# Design review: a minibinder against a Streptomyces LysR domain

The target was a LysR substrate binding domain protein from Streptomyces.

Target sequence: MEVATSWLPVREPDLTVGPAVAIEPLVLMVAADHPLTTRDRVSMEDLADWQLPHSAAPIPEYWQQTLVPTHTPGGRPIRRGPKVSTIQEVAAVVAAGEAICLIHGDAAQYYQWPGLRYLRPYDAPLGTWVLIWPTAGETDLVQALAQAARDAGPHSR

Starting binder: SGLNEYLKLIVKFLIELSKAQPPFSSKDFRVFVKIPKKARKGLVEEVKDLPDVAREYYKDIKPKNPELYKELMKLLKEMEKIAKKLAEEEKKKQ

A model of the two together, with the target as the first chain:
């Protein structure tokens, strides 16, 4: 049978959402010389002053909005800039100062390239990662895995 | 205990695999791992070969994301150690 981890929300009706396995704040990828790097702190409100890259792929809008919100917490519109298909394209447009990008905090460790800097907005939302599986495909093994995940508790940073 | 520790490593493997998904590049934006059913032989037998299967299935990650690949292989190696210990314990019960 099949199992995955995914961040919330999960809106597909054929999936069972299991226990939380990690909870982490989002982080902001910017150019290493970006004006935001000179600030004492950064807010999610600052996204309204810059463009965010967005997916060239046909992903559900609710899913895209998890990393490409349409508005700041204060209700200011956020502009979508370059269309991107790969993390390399994201890194290129961000390093050039054409856009800034939200990503999951622990994922940033895999994209530590020259020309990029990661900032942590003080009001960054939490990303919650859960175990998920097809409801029709649930097995005793999946249930044992879910229980092991509950026993371990969610990872936090 | 040993089985529970092994299952926790599977959860860690799934977390790392999902955390490194490019935010904008996946058409199928969730990666499901298939776990073979072997109900006759119990949970240990169902999962013991997972490291070998995963190593072959995810080898294409290496050129695309070497740092993710390195972390995933580290987890699979830990899982192999526990799987060998569990297999030795099964033999002693015979």
């Amino acid at each position: 049978m099949e199992v995955a981890t995914s961040w919330l929300p999960v809106r597909e009706p054929d999936l069972t959402v299991g226990p939380a396995v990690a909870i982490e704040p989002l982080v902001l990828m910017v150019a290493a010389d970006h004006p935001l790097t000179t600030r004492d702190r950064v807010s999610m409100e600052d996204l309204a002053d810059w463009q965010l890259p967005h997916s060239a792929a046909p992903i559900p809008e609710y899913w895209q909005q998890t990393l490409v919100p349409t508005h700041t917490p204060g209700g200011r519109p956020i502009r979508r800039g370059p269309k991107v298909s790969t993390i390399q394209e994201v890194a290129a447009v961000v390093a050039a100062g054409e856009a800034i990008c939200l990503i999951h905090g622990d994922a940033a460790q895999y994209y530590q390239w020259p020309g990029l800097r990661y900032l942590r907005p003080y009001d960054a939302p939490l990303g919650t990662w859960v175990l998920i599986w097809p409801t029709a495909g649930e097995t005793d093994l999946v249930q044992a895995l879910a229980q092991a995940a509950r026993d371990a508790g969610p990872h936090s940073r | 205990s040993g089985l529970n520790e092994y299952l926790k490593l599977i959860v860690k493997f799934l977390i790392e695999l999902s955390k490194a998904q490019p935010p904008f590049s996946s058409k199928d934006f969730r990666v499901f791992v298939k776990i073979p059913k072997k109900a006759r032989k119990g949970l240990v037998e169902e999962v013991k070969d997972l490291p070998d299967v995963a190593r072959e299935y995810y080898k294409d990650i290496k050129p695309k994301n070497p740092e993710l690949y390195k972390e995933l292989m580290k987890l699979l190696k830990e899982m192999e150690k526990i799987a060998k210990k569990l297999a030795e314990e099964e033999k002693k019960k015979q």

Every structure and outcome here was predicted by computation rather than measured.

## Step 1: E16D, F32L, E46D

When E16D, F32L and E46D were applied to the starting binder, the first template, binding was predicted to weaken. Binder Leu32 lost the phenyl ring's packing against target Leu15 and Ile132, while both shortened acids kept their contacts. An underfilled hydrophobic site was the likeliest cause, though F32L was not tested alone. The mutations were dropped.

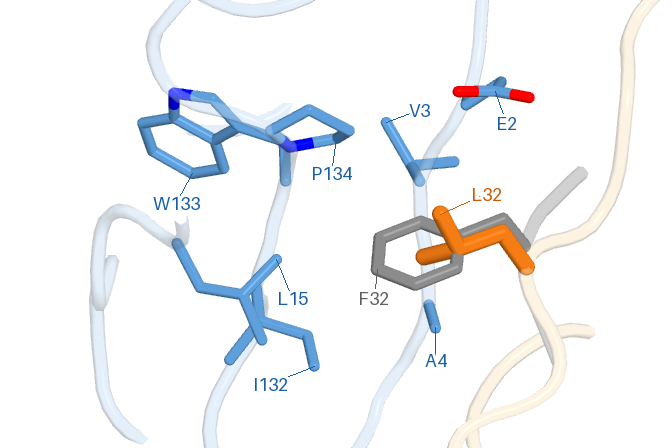
F32L beside target Leu15, Ile132 and Pro134, with the old side chain gray, the new one orange and target residues blue. In every panel, a dashed line is a polar contact in that particular model; some don't hold up in repeat predictions, and the text doesn't count them.

## Step 2: E16D, K19R, R30H

With E16D, K19R and R30H, predicted binding went down, and the template stayed. Binder Asp16 still hydrogen-bonded to target Tyr110. Arg19 added a salt bridge to target Glu24 but approached the like-charged Arg157, and binder His30 lost the salt bridge to target Glu12. Either the repulsion or the missing ion pair could have contributed.

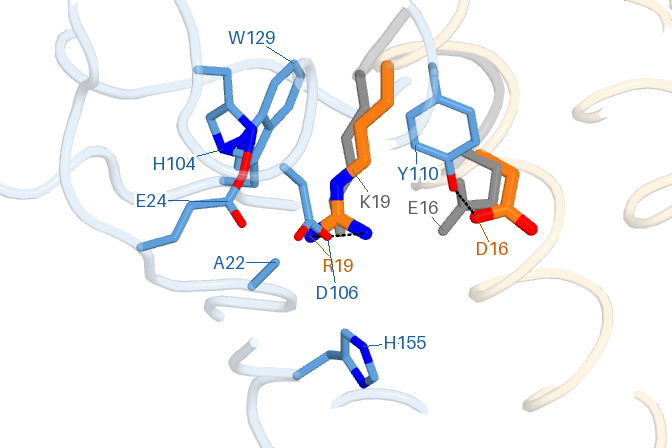
K19R and E16D near target Glu24, Asp106, Tyr110 and Trp129.

## Step 3: K64Q

As for K64Q, the variant was predicted to bind much like the template and was not kept. Binder Lys64 had only grazed target Gln88. Glutamine made a backbone hydrogen bond there, apparently worth little at the edge of the interface.

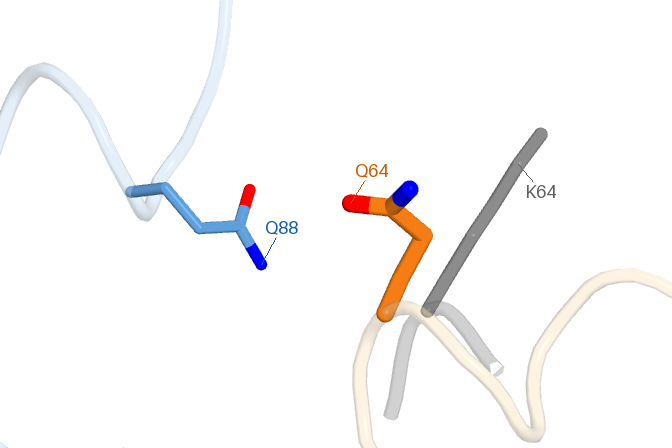
K64Q beside target Gln88.

## Step 4: K8Q

When K8Q was applied, binding was predicted to strengthen, and this variant became the template. In the binder's first helix, Lys8 had rested against target Ala148, Asp151 and Ala152; glutamine retained only the alanines. A neutral side chain may have suited that nonpolar surface better, but the contacts did not clearly explain the gain.

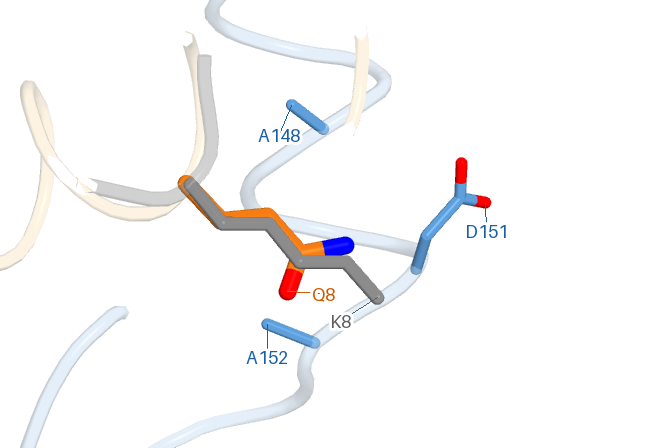
K8Q beside target Ala148, Asp151 and Ala152.

## Step 5: L68F

With L68F, modelled binding went down, so leucine stayed. Both side chains, in the binder's third helix, lay against target Tyr110, but the hydrogen bond from binder Asn65 to target Tyr111 disappeared. The bulkier ring may have disturbed the local fit, despite some new contacts elsewhere.

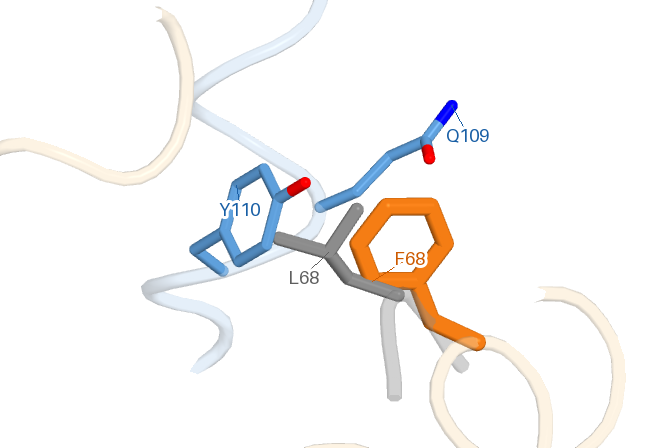
L68F near target Gln109 and Tyr110, with the old binder laid onto the new pose.

## Step 6: K27M, I35V, E67H

For K27M, I35V and E67H, predicted affinity roughly matched the template's, and none was adopted. Binder position 27 still had no stable partner, while His67 settled against target Tyr110. Binder Val35 preserved both packing and backbone pairing with target Met1, as might be expected when one beta-branched residue replaces another in a strand.

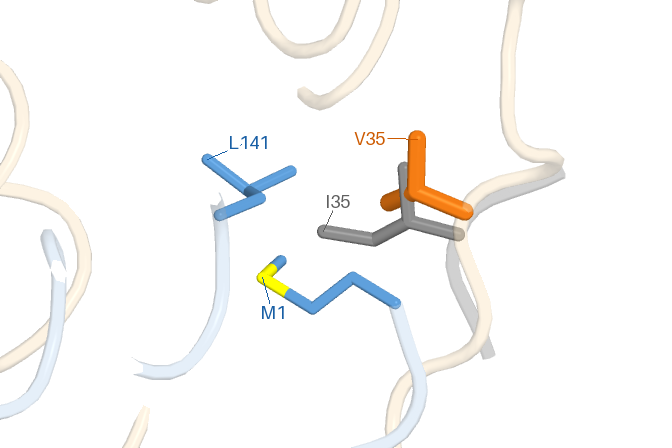
I35V near target Met1 and Leu141.

## Step 7: S18H, V47Y, E71I

Once S18H, V47Y and E71I were applied, the interaction was expected to weaken, and they were discarded. Binder His18 kept serine's partners, target Thr5 and Trp129, and also reached Ser6. Binder Tyr47 and Ile71 met the same residues as before. However, binder Lys19 lost contact with target Ala107, Tyr110 and Tyr111, suggesting that the larger histidine displaced its neighbour, although the other mutations could have shared the cost.

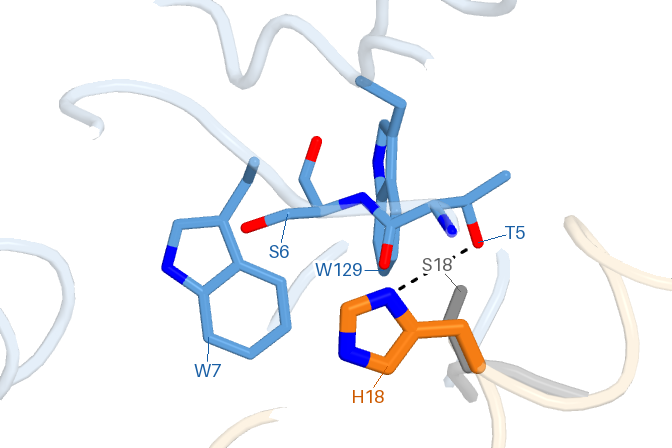
S18H among target Thr5, Ser6, Trp7 and Trp129.

## Step 8: Q8R, E16K, K64R

With Q8R, E16K and K64R, predicted binding fell, leaving the template in place. Binder Arg8 lost target Ala148, Lys16 kept its hydrogen bond to target Tyr110 but not its packing, and Arg64 only brushed target Gln88. A penalty for positive charge at position 8 would agree with step 4, but it was not isolated here.

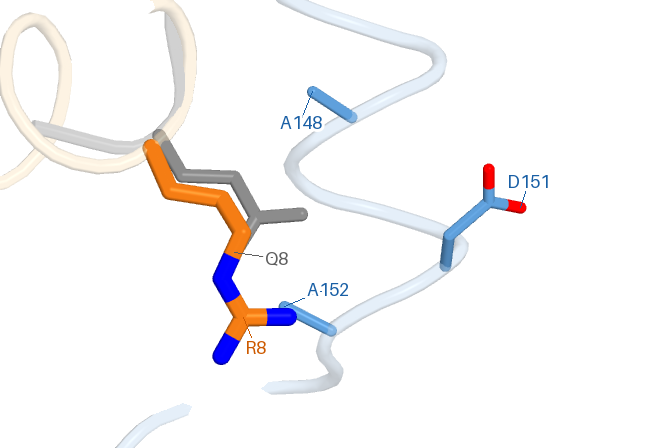
Q8R beside target Ala148, Asp151 and Ala152.

## Step 9: I15H, K27S, F32W

As for I15H, K27S and F32W, the variant was predicted to bind more tightly and became the template. Binder His15 kept isoleucine's contact with target Val21, added Ala22 and Trp129, and hydrogen-bonded to Asp106, which isoleucine could not do. Binder Trp32 retained all of phenylalanine's partners and extended to target Trp133. Binder Ser27 merely skimmed target Ala57, so the new rings were the likelier contributors, in unknown proportions.

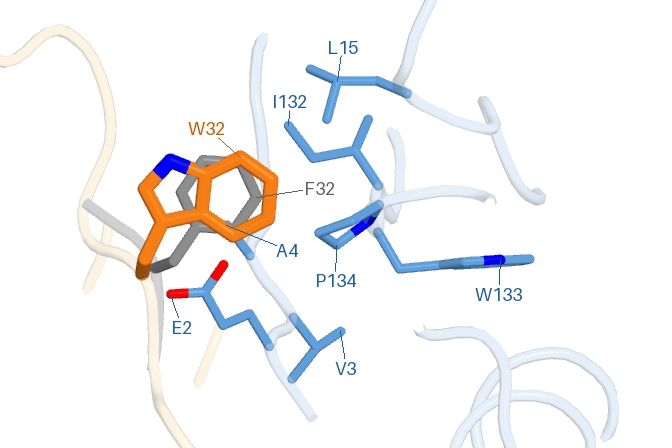
F32W beside target Leu15, Ile132, Trp133 and Pro134.

## Step 10: Q8L, F24M, E71D

When Q8L, F24M and E71D were applied, binding was expected to remain about the same, and the template stood. Binder Leu8 covered the same target alanines as glutamine. In the binder's loop, Met24 gained target Pro53 but gave up Val68, Val90 and Cys101. Binder Asp71 formed a hydrogen bond to target Tyr110, so gains and losses may have cancelled.

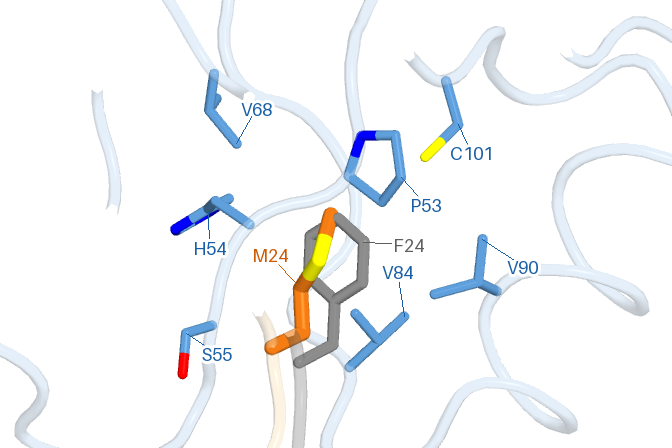
F24M among target His54, Val68, Val84, Val90 and Cys101.

## Step 11: E16Y, K19A, L43V

With E16Y, K19A and L43V, computed binding went down, and the set was dropped. Binder Tyr16 lost glutamate's hydrogen bond to target Tyr110. Ala19 touched target Trp129 but no longer spanned Asp106, Ala107 and Tyr110 as lysine had. Binder Val43 kept target Leu141 and traded Ala144 for Asp140. The thinner contact around target Tyr110 was a plausible cause.

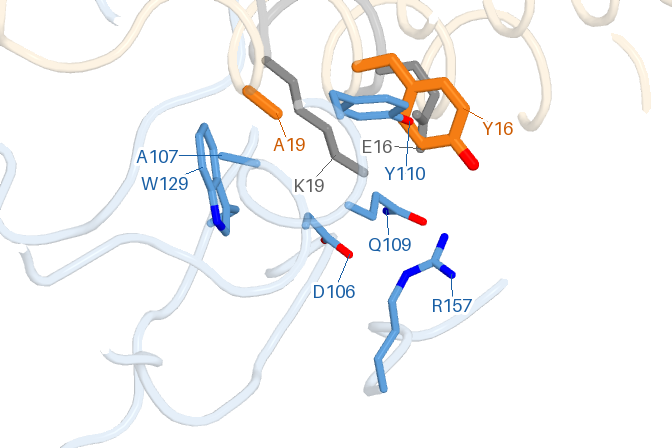
K19A and E16Y near target Asp106, Ala107, Tyr110 and Trp129.

## Step 12: K12R

For K12R, predicted affinity was about that of the template, which was retained. Neither side chain at binder position 12 made lasting contact with the target, and the charge was conserved.

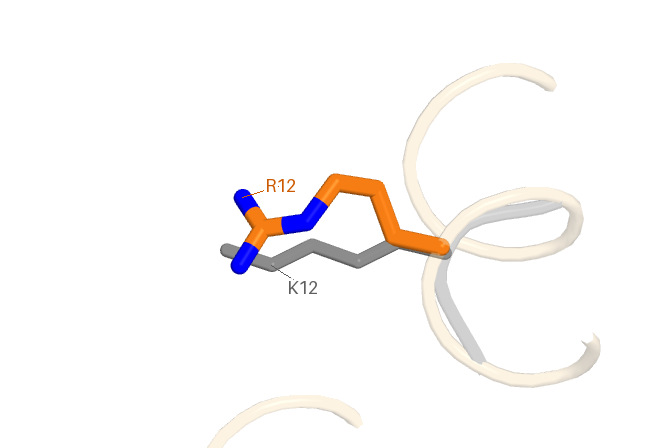
K12R, with no target residue close enough to be drawn.

## Step 13: R30Q, E46I, E67A

When R30Q, E46I and E67A were applied, binding was predicted to weaken, and none was kept. Binder Gln30 still touched target Ile132 but lost arginine's hydrogen bond to Ser6 and salt bridge to Glu12. Binder positions 46 and 67 were marginal before and after. As in step 2, this pointed to a role for the long, positive Arg30 without proving it.

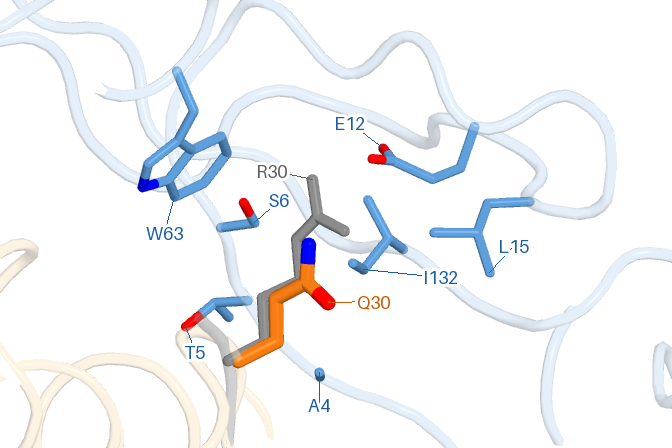
R30Q near target Ser6, Glu12 and Ile132.

## Step 14: V11I, L14F, Q21L

With V11I, L14F and Q21L, predicted binding stayed roughly level, so the template was unchanged. Binder Ile11 added target Ala148, and Phe14 kept leucine's contacts with target Val3 and Thr5. Binder Leu21 lay against target Trp7, Ala107 and Tyr111, where glutamine had hardly reached Trp7. The contacts did not explain why this extra packing brought no benefit.

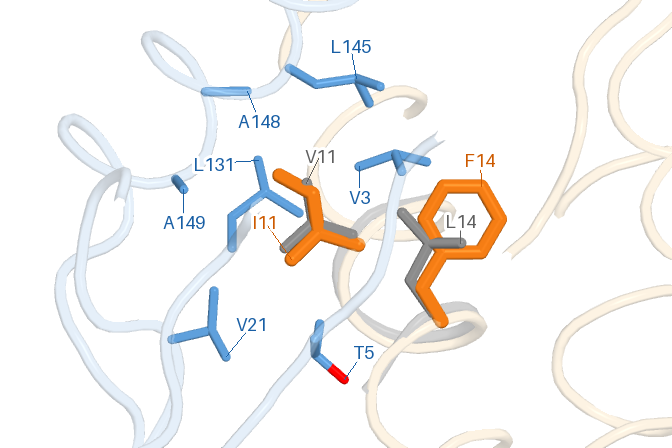
V11I and L14F near target Val3, Thr5, Val21 and Leu145.

## Step 15: V11I, L14H, F29L

As for V11I, L14H and F29L, the variant was predicted to bind far more loosely and was set aside. The binder shifted, and its Ile11 lost target Leu145 and Ala149. Binder His14 left target Val3 to lie against Thr5 and Trp129, while binder Leu29 lost the ring's contacts with target Ile59, Pro60 and Trp63. Since V11I had been tolerated in step 14, suspicion fell on polarity at position 14, reduced reach at 29, or both.

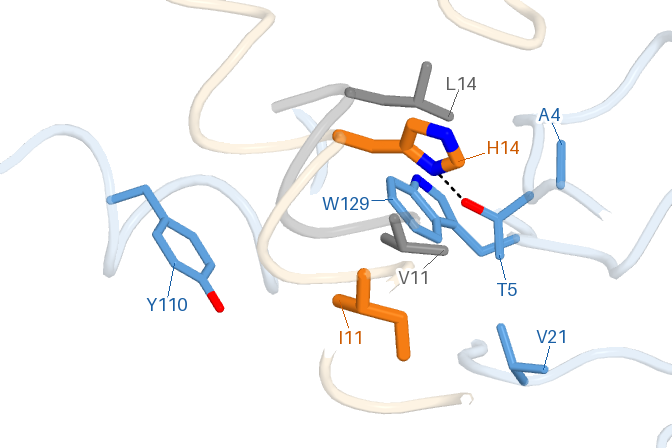
V11I and L14H near target Thr5, Val21 and Trp129, with the old binder laid onto the new pose.

## Step 16: L7F, Q8Y, F29M

When L7F, Q8Y and F29M were applied, binding was predicted to strengthen, and all were carried forward. Binder Phe7 kept target Ala144 and Leu145 and added Leu141, while Tyr8 covered target Ala148 and Ala152 as glutamine had. Binder Met29 lost target Ile59 but, unlike leucine, held Pro60 and Trp63. Broader aromatic cover of the target's nonpolar helix may have supplied the gain, though no mutation was isolated.

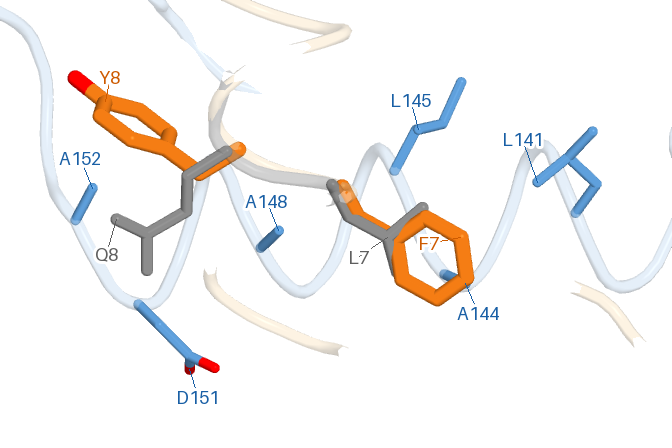
L7F and Q8Y along target Leu141, Ala144, Leu145, Ala148 and Ala152.

## The final design and what the target wants

The best design came from step 16 and was predicted to bind far better than the start. It carried L7F, K8Y (by way of glutamine), I15H, K27S, F29M and F32W.

Final sequence: SGLNEYFYLIVKFLHELSKAQPPFSSSDMRVWVKIPKKARKGLVEEVKDLPDVAREYYKDIKPKNPELYKELMKLLKEMEKIAKKLAEEEKKKQ

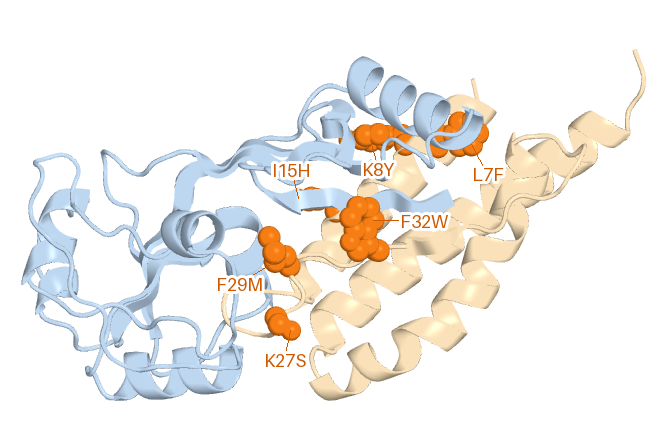
The final complex, with the target pale blue, the binder pale orange and side chains that differ from the start as orange spheres.

Along the binder's first helix, the predictions favored uncharged cover for the target helix from Leu141 to Ala152: aromatics at binder positions 7 and 8, and aliphatic residues at 10 and 11. The best models also had a hydrophobe at 14 against target Val3, histidine at 15 bonding to target Asp106, a small serine at 18, and Glu16 and Lys19 engaging target Tyr110.

In the binder's loop, they favored methionine or phenylalanine at 29 against target Pro60 and Trp63, arginine at 30 for target Glu12, and a large aromatic at 32 reaching target Leu15 and Ile132. Binder Phe24 filled a largely hydrophobic site, and Val33 and Ile35 paired with the backbone of the target's first strand.

The predictions argued against phenylalanine at binder position 68 and positive charge at 8. Less certainly, because these mutations came in groups, they disfavored histidine at 14 or 18, leucine at 29 or 32, and replacing Lys19 or Arg30.